# Substitutions in a minibinder against a bacterial diphosphokinase

The target was 2-amino-4-hydroxy-6-hydroxymethyldihydropteridine diphosphokinase from Actinomycetes.

Target sequence: MTNVPNPNVVDADTLTGDLRPLRRTAFALGSNLGDRLEFLQAAVDTLTDSSEIVAVAVSPVYESEPVDAPSDSPKFLNAVLVVDTTLSPRSLMERAQSTESAYGRTRDVPNGPRTLDIDVLAVGDVTADDEDLRVPHPRLAERAFVLIPWADVDPEFRIPGLGRVLDLSSAVDATGVRRLEESLEFPA

Starting binder sequence: MSAYERELKAIKRGHELHLRQAERELLENGIDNPEARAKYEAYVAHFDKVHEEQLAFLEKRFQ

Backbone model:
């Protein structure tokens, strides 16, 4: 790893200080349509294709049963990408949304199959609860398909208001979540 | 790399991935199978149209 957090970090959205904070950030990646593994890899590559984002880890890939979806819905592949970044939570949300759009999330059916779904799980110790910006992600404590892969790569991370990833992953019902042999490549 | 360049790269890659999937499905079901060929052609037409829409939206956002 060639990029380590800078201890002289300042919030990039403020006018105080000359340095931008590096914040440990996690993205949840999901796909249940098409070449699912290829779309997950595309998400990793696209999200990290900028100097403001330093890739830290890519989790193993898991397959999960869709929740609140028609019974014939394809299973998801899921992974977690951990980065260190100077981008604001809003910029990270925008990056996730534009990446989803680029890979064709144009289904008309609510809760239908998704080519690529990207959620910002947490941005350091930041808390935000606006209609269009919520970090930590409001439902992450319920989601084994997020917590299990996240715990594989960043178990000691403390989610604001919720505690350690390891503790949440140990408490969640893992039924229907299975680790695959296939893996994602760490971004170049 | 600018935001425009990154998004354009992703749009192009997404289009390629969808077309590659369509080609693989055609080959798996038989290139001479008329139903598989019709599905392939419809899929390609759909994602070519999506691609054109994505490029137009990108240009509008950055102009």
């Amino acid at each position: 790893m060639t990029n380590v957090p800078n201890p002289n970090v300042v919030d990039a959205d403020t006018l105080t200080g000359d340095l931008r904070p590096l914040r440990r950030t996690a993205f949840a990646l999901g796909s249940n349509l098409g070449d699912r593994l290829e779309f997950l890899q595309a998400a990793v590559d696209t999200l990290t294709d900028s100097s403001e984002i330093v890739a830290v880890a890519v989790s193993p890939v898991y397959e999960s049963e869709p929740v609140d979806a028609p019974s014939d819905s394809p299973k998801f592949l899921n992974a977690v990408l951990v980065v260190d970044t100077t981008l604001s939570p809003r910029s990270l949300m925008e990056r996730a949304q534009s990446t989803e759009s680029a890979y064709g999330r144009t289904r008309d059916v609510p809760n239908g199959p998704r080519t690529l779904d990207i959620d910002v799980l947490a941005v350091g110790d930041v808390t935000a609860d606006d209609e269009d910006l919520r970090v930590p992600h409001p439902r992450l404590a319920e989601r084994a398909f997020v917590l299990i892969p996240w715990a594989d790569v960043d178990p000691e991370f403390r989610i604001p208001g919720l505690g350690r990833v390891l503790d949440l992953s140990s408490a969640v019902d893992a039924t229907g979540v299975r680790r695959l042999e296939e893996s994602l490549e760490f971004p170049a | 790399m600018s935001a425009y360049e990154r998004e354009l790269k992703a749009i192009k890659r997404g289009h390629e991935l969808h077309l590659r999937q369509a080609e693989r499905e055609l080959l798996e079901n038989g290139i001479d199978n008329p139903e598989a060929r019709a599905k392939y052609e419809a899929y390609v037409a759909h994602f070519d149209k999506v691609h054109e829409e994505q490029l137009a939206f990108l240009e509008k956002r950055f102009q």

All structures and effects on binding were computed, not measured, and reflect how a predictive model judged each interface.

Round 1. The substitution p.Arg24Lys changed a residue in the binder's first helix that formed a salt bridge with target Asp35. Predicted binding held steady, and the starting design remained the running best. The lysine only grazed Asp35, which suggested that this bridge contributed little.

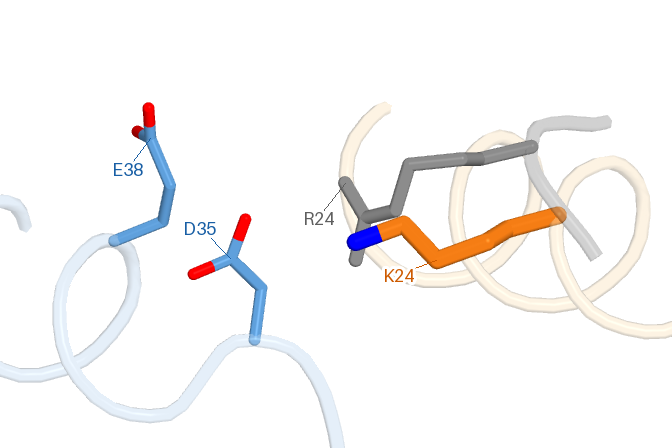
The site of p.Arg24Lys beside target Asp35 and Glu38, with the old side chain gray, the new one orange and target residues blue. In every panel, a dashed line is a polar contact in that particular model; the description keeps to bonds found in a majority of the models.

Round 2. Binder Arg6, replaced in p.Arg6Tyr, lay against target Arg95, bringing like charges together. The substitution was predicted to improve binding greatly, and the variant became the running best. Tyrosine packed against target Thr46 and Arg95 and hydrogen-bonded to Thr99. The pose also shifted: binder Met1 left target Asp49 for Ser50 and made backbone hydrogen bonds to Glu52 and Arg95, while binder Ala10 and Ile11 lost their packing. A neutral ring with a hydroxyl likely relieved the repulsion and suited this partly polar site.

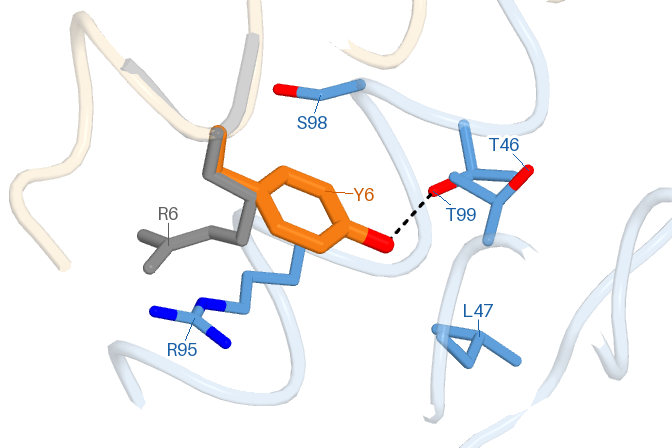
The site of p.Arg6Tyr among target Thr46, Arg95 and Thr99, with the old binder laid onto the new pose.

Round 3. In p.His18Asn, the binder gave up a histidine that rested on target Phe39 and hydrogen-bonded to the backbone of Tyr103. All told, the variant was predicted to bind more weakly, and it was set aside. Asparagine scarcely reached either residue, probably because a small amide could not supply both the ring's packing surface and its hydrogen bond.

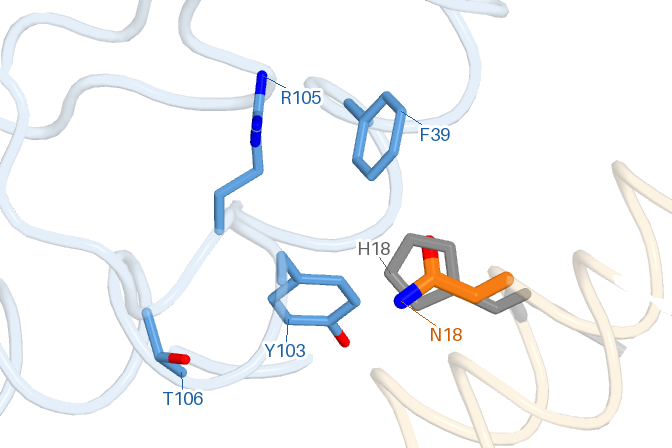
The site of p.His18Asn near target Phe39 and Tyr103.

Round 4. Next came p.Lys9Gln, at a binder lysine that packed and formed a salt bridge with target Asp49. Modelled binding stayed level, so lysine was retained. Glutamine still lay against Asp49 and hydrogen-bonded to its backbone, apparently an adequate exchange for the charge pair.

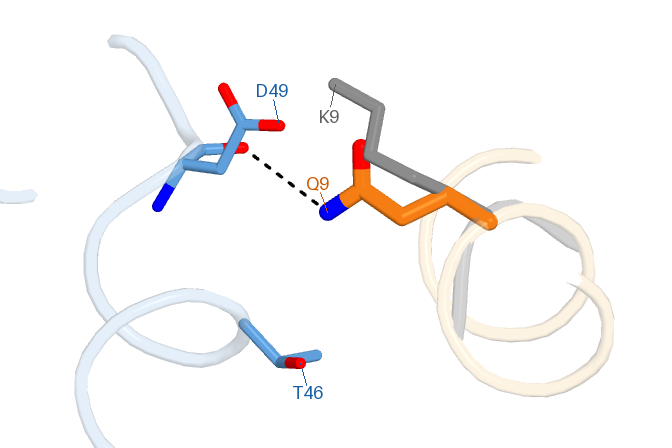
The site of p.Lys9Gln near target Thr46 and Asp49.

Round 5. This round combined p.Ala3His, p.Ala10Met, p.Arg13Leu and p.Val50Trp. Binder Ala3 and Val50 had no stable contacts, Ala10 grazed target Thr46 and Ala102, and Arg13 lay against target Thr46 and Asp49, forming a salt bridge with the latter. The set was predicted to impair binding severely and was discarded. No reliable pose emerged. Loss of the bridge or crowding at binder position 10 were plausible causes, but neither was isolated.

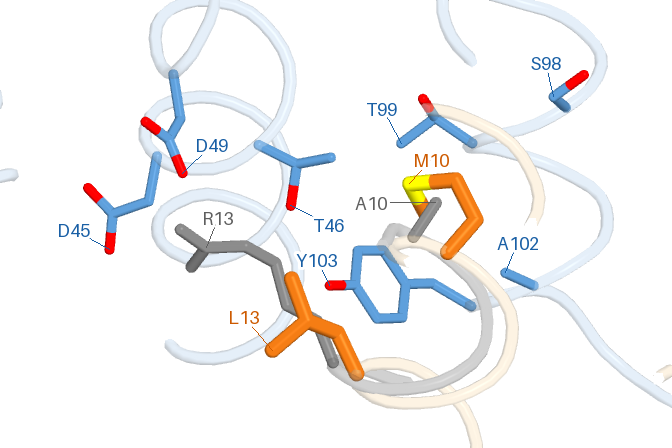
The sites of p.Ala10Met and p.Arg13Leu near target Thr46, Asp49 and Ala102.

Round 6. The substitution p.Ser2Lys altered a residue near the binder's amino terminus with no lasting hold on the target. All told, the variant was expected to bind more weakly, and serine stayed. Lysine formed a salt bridge with target Glu52, but binder Met1 lost its packing on target Ser50 and its hydrogen bond to Glu52. The new bridge seemed to displace more useful contacts.

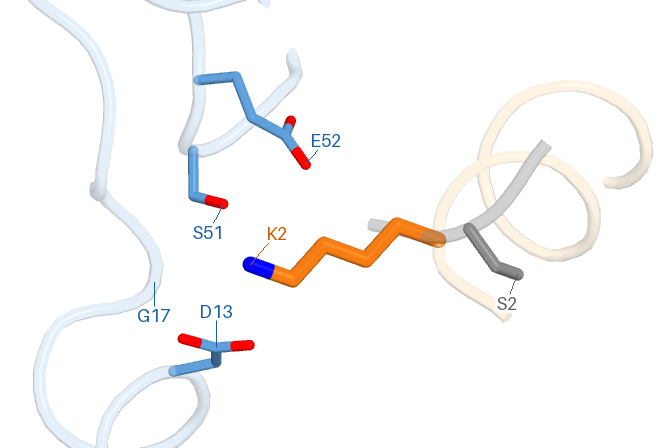
The site of p.Ser2Lys near target Ser51 and Glu52.

Round 7. The substitutions p.Glu7Ser, p.Arg13Lys, p.Arg20Lys and p.Gln21Asn were made together. Binder Glu7 packed on target Ser98, and Arg13 and Arg20 formed salt bridges with target Asp49 and Glu38, respectively. Binder Gln21 hydrogen-bonded to target Glu38 and lay against Phe39. Computed binding held steady, leaving the running best unchanged. Binder Ser7 hydrogen-bonded to target Ser98, Lys13 kept the arginine's contacts, and Asn21 kept the hydrogen bond, although Lys20 lost its bridge. Preserving most of the polar pairings may have been enough.

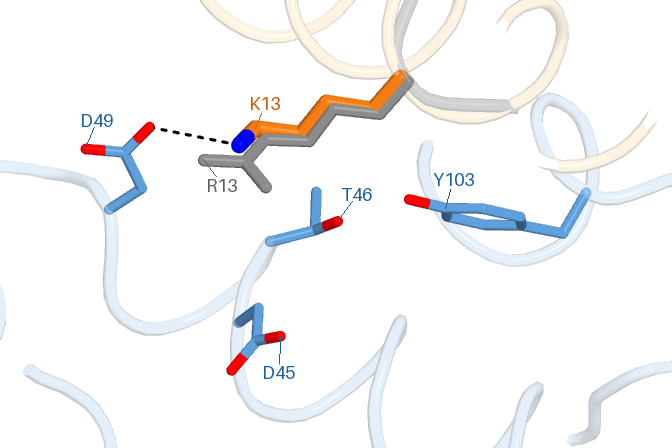
The site of p.Arg13Lys near target Thr46 and Asp49.

Round 8. This variant carried p.Ala10Phe, p.Gly14Val, p.Phe47Asn and p.Val50Glu. Binder Ala10 had brushed target Thr46 and Ala102, Gly14 had brushed target Ala102 and Tyr103, and Phe47 had brushed target Arg105; Val50 had no regular partner. The combination was expected to weaken binding sharply and was dropped. The model could not place the binder with confidence. Larger side chains at positions 10 and 14 may have held its helix away from the target, although the other substitutions could also have contributed.

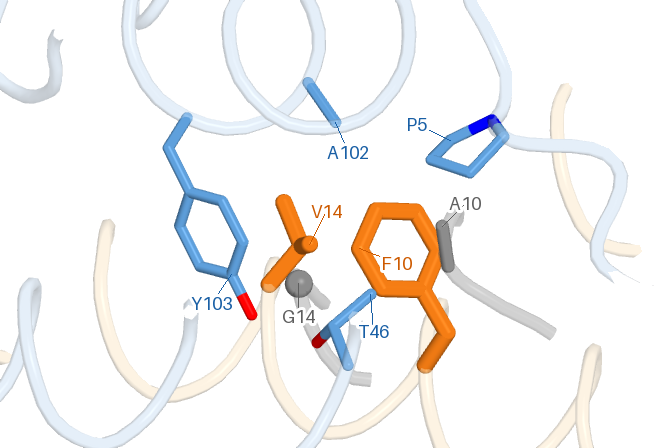
The sites of p.Ala10Phe and p.Gly14Val near target Thr46, Ala102 and Tyr103.

Round 9. The substitution p.Gln21His removed the binder amide that hydrogen-bonded to target Glu38, along with its packing against Phe39. All told, the variant was predicted to bind far more weakly and was rejected. Histidine lay against target Gly34 instead. Binder Ala10 and Ile11 regained their original packing and Met1 lost the contacts acquired in round 2, suggesting a slide back toward the starting pose. Since asparagine had been tolerated in round 7, an amide bonded to target Glu38 may have helped fix the helix in place.

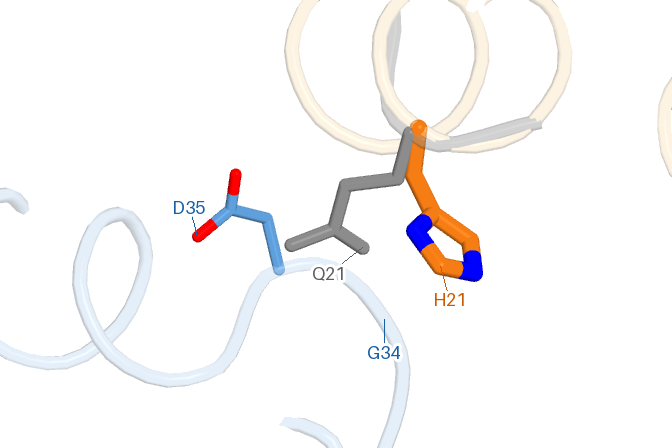
The site of p.Gln21His near target Gly34 and Asp35, with the old binder laid onto the new pose.

Round 10. Binder Ser2, which lacked a stable contact, was changed again, by p.Ser2Thr. Modelled binding was essentially unchanged, and the substitution was not kept. Threonine found no partner either and, unlike lysine, left binder Met1 undisturbed, which likely explained the tolerance.

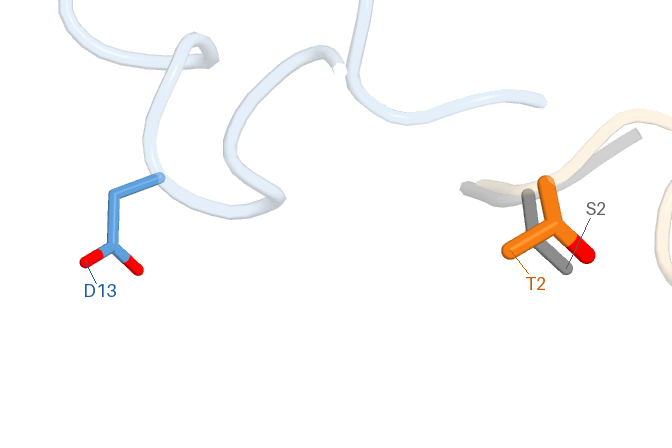
The site of p.Ser2Thr with target Asp13.

Round 11. This round joined p.Arg20Lys, p.Ile31Val, p.Asn33Asp and p.Asp48Asn. Of the original binder residues, only Arg20 engaged the target, through a salt bridge with Glu38. The set was predicted to make little or no difference to binding, and the running best stood. Lysine kept the bridge this time and the other new residues stayed clear of the target, so the interface had little reason to change.

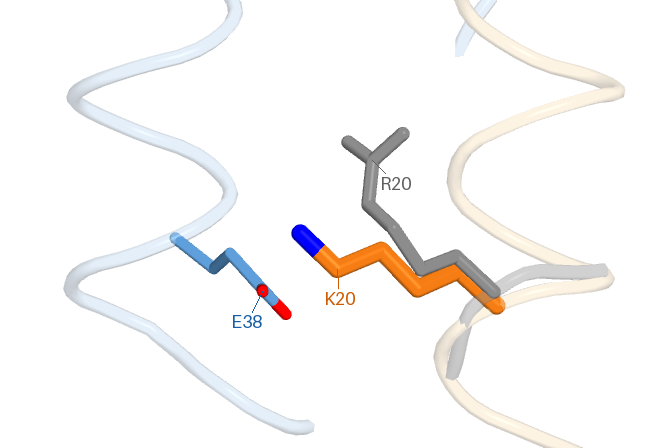
The site of p.Arg20Lys beside target Glu38.

Round 12. The substitution p.Ala3Gln lengthened a side chain at the start of the binder's first helix that had made no consistent contact. All told, the variant was predicted to bind more strongly, and it became the running best. Glutamine packed against target Glu94 and hydrogen-bonded to Ser98. Its reach and polar tip apparently extended the interface without costing existing contacts.

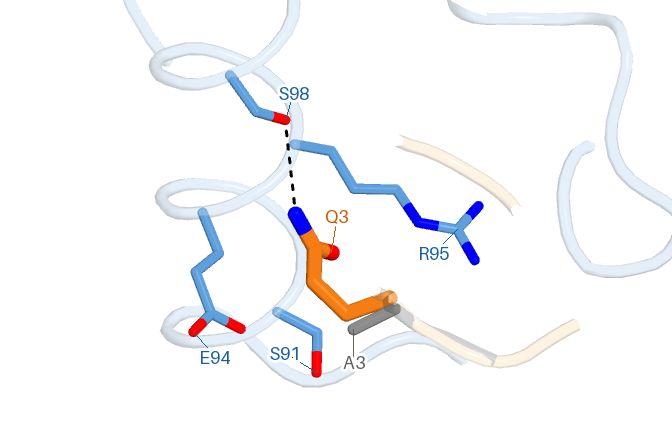
The site of p.Ala3Gln near target Glu94 and Ser98.

Round 13. In the binder's second helix, p.Val50Arg replaced a valine with no steady target partner. Predicted binding remained about the same, so valine stayed. Arginine hydrogen-bonded to the backbone of target Ser101, and binder Tyr6 gained packing on target Leu47. The contacts did not explain why these additions brought no clear benefit.

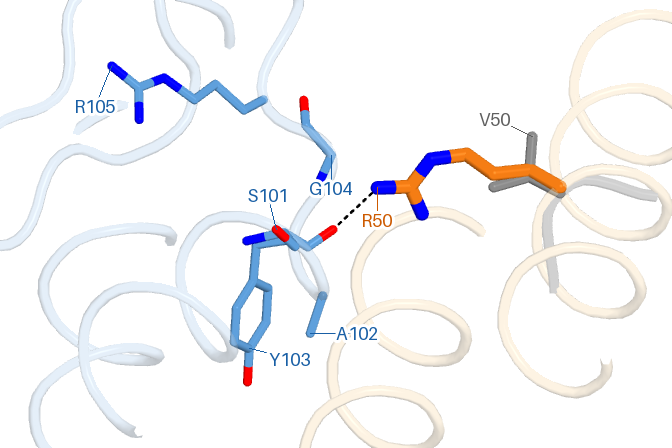
The site of p.Val50Arg near target residues Ser101 to Arg105.

Round 14. The substitution p.Glu16Ala shortened a first-helix binder residue that did not engage the target. It was expected to have no real effect on binding and was not carried forward. Alanine made no contact either. Binder Gln54 lost its hydrogen bond to the backbone of target Ala102, hinting that this bond was dispensable.

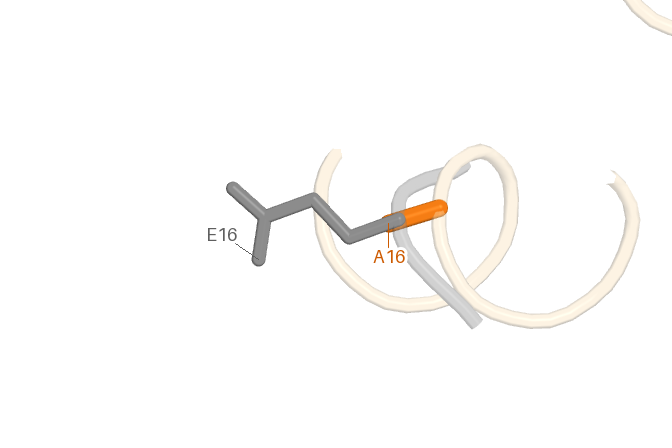
The site of p.Glu16Ala, with no target residue close enough to be drawn.

Round 15. Here p.Gln3Lys, p.Tyr6Arg, p.Gly14Gln and p.Gln21Lys were combined. Binder Gln3, Tyr6 and Gln21 had hydrogen-bonded to target Ser98, Thr99 and Glu38, respectively, besides packing nearby, while Gly14 grazed target Ala102 and Tyr103. All told, the variant was expected to bind much more weakly and was discarded. It had no dependable pose. Positive charge returning near target Arg95 and bulk at binder position 14 were possible causes, but their effects could not be separated from the rest.

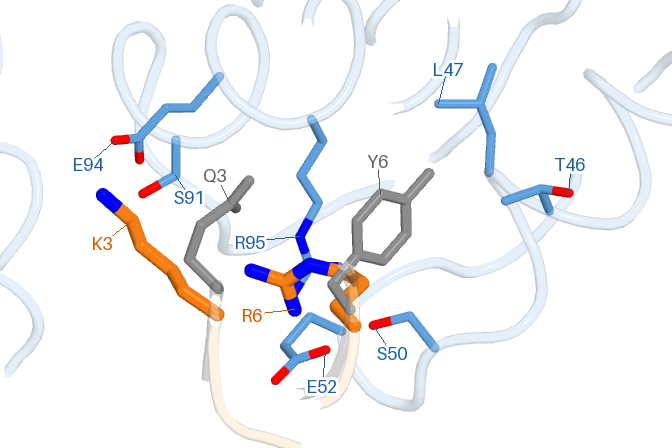
The sites of p.Tyr6Arg and p.Gln3Lys near target Thr46, Glu94 and Arg95, with the variant laid onto the earlier design's pose.

Round 16. This variant contained p.Tyr6Asp, p.Arg13Phe, p.Leu17Met and p.Gln21Asn. Binder Tyr6 had contacted target Thr46, Arg95 and Thr99, and Arg13 had paired with target Asp49. Binder Leu17 and Gln21 both lay against target Glu38 and Phe39, with the leucine also reaching Tyr103. Computed binding dropped steeply, and the running best was retained. No trustworthy pose was found. Losing the aromatic ring and the salt bridge together was a plausible explanation, though no single substitution could be blamed.

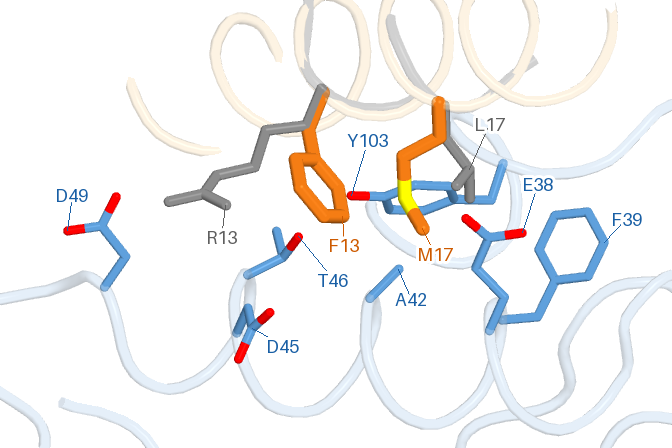
The sites of p.Arg13Phe and p.Leu17Met near target Phe39, Asp49 and Tyr103.

Round 17. The substitutions p.Arg24Lys, p.Tyr43Asp, p.Val50Arg and p.Gln54Leu were introduced together. Binder Arg24 formed salt bridges with target Asp35 and Glu38, Gln54 hydrogen-bonded to the backbone of target Ser101 and Ala102, and Tyr43 and Val50 had no stable contacts. The combination was predicted to improve binding, and it became the running best. Binder Lys24 kept only the bridge to target Asp35, Arg50 bonded to the target Ser101 backbone, Leu54 made just glancing contact, and Asp43 made none. Binder Tyr6 gained target Leu47, while Arg13 exchanged packing on target Thr46 for a hydrogen bond to the Asp45 backbone. Since p.Arg24Lys and p.Val50Arg had each been neutral alone in earlier designs, the gain could not be assigned to any one substitution.

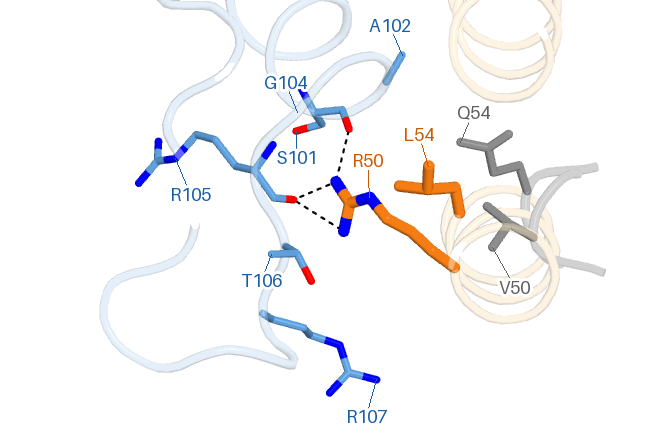
The sites of p.Val50Arg and p.Gln54Leu near target Ser101, Ala102 and Arg105.

The best design overall carried p.Arg6Tyr, p.Ala3Gln and the substitutions of round 17. Its modelled interface was confident, and it was predicted to bind far more strongly than the starting design.

Final binder sequence: MSQYEYELKAIKRGHELHLRQAEKELLENGIDNPEARAKYEADVAHFDKRHEELLAFLEKRFQ

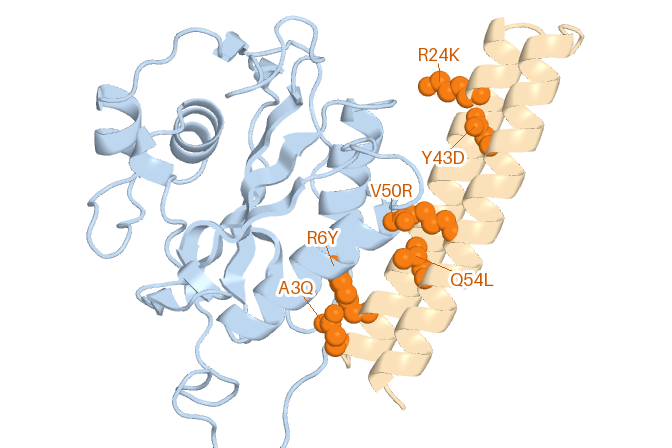
The whole final complex, with the target pale blue, the binder pale orange and side chains that differ from the start as orange spheres.

The predictions favored an interface carried mainly by the binder's first helix. The clearest preferences were tyrosine at position 6, among target Thr46, Leu47, Arg95 and Thr99; glutamine at 3, reaching target Glu94 and Ser98; histidine at 18, against target Phe39 and Tyr103; and an amide at 21, bonded to target Glu38. Binder Leu17 supplied nonpolar packing, though it was never changed alone. Near target Asp49, the models accepted lysine or glutamine at binder position 9 and arginine or lysine at 13. The salt bridges from positions 20 and 24 appeared less important.

The predictions argued against arginine facing target Arg95, histidine at binder position 21, asparagine at 18, and a lysine at 2 that unsettled binder Met1. Less certainly, because the evidence came only from combined substitutions, they favored keeping binder positions 10 and 14 small and avoiding nonpolar side chains at 13.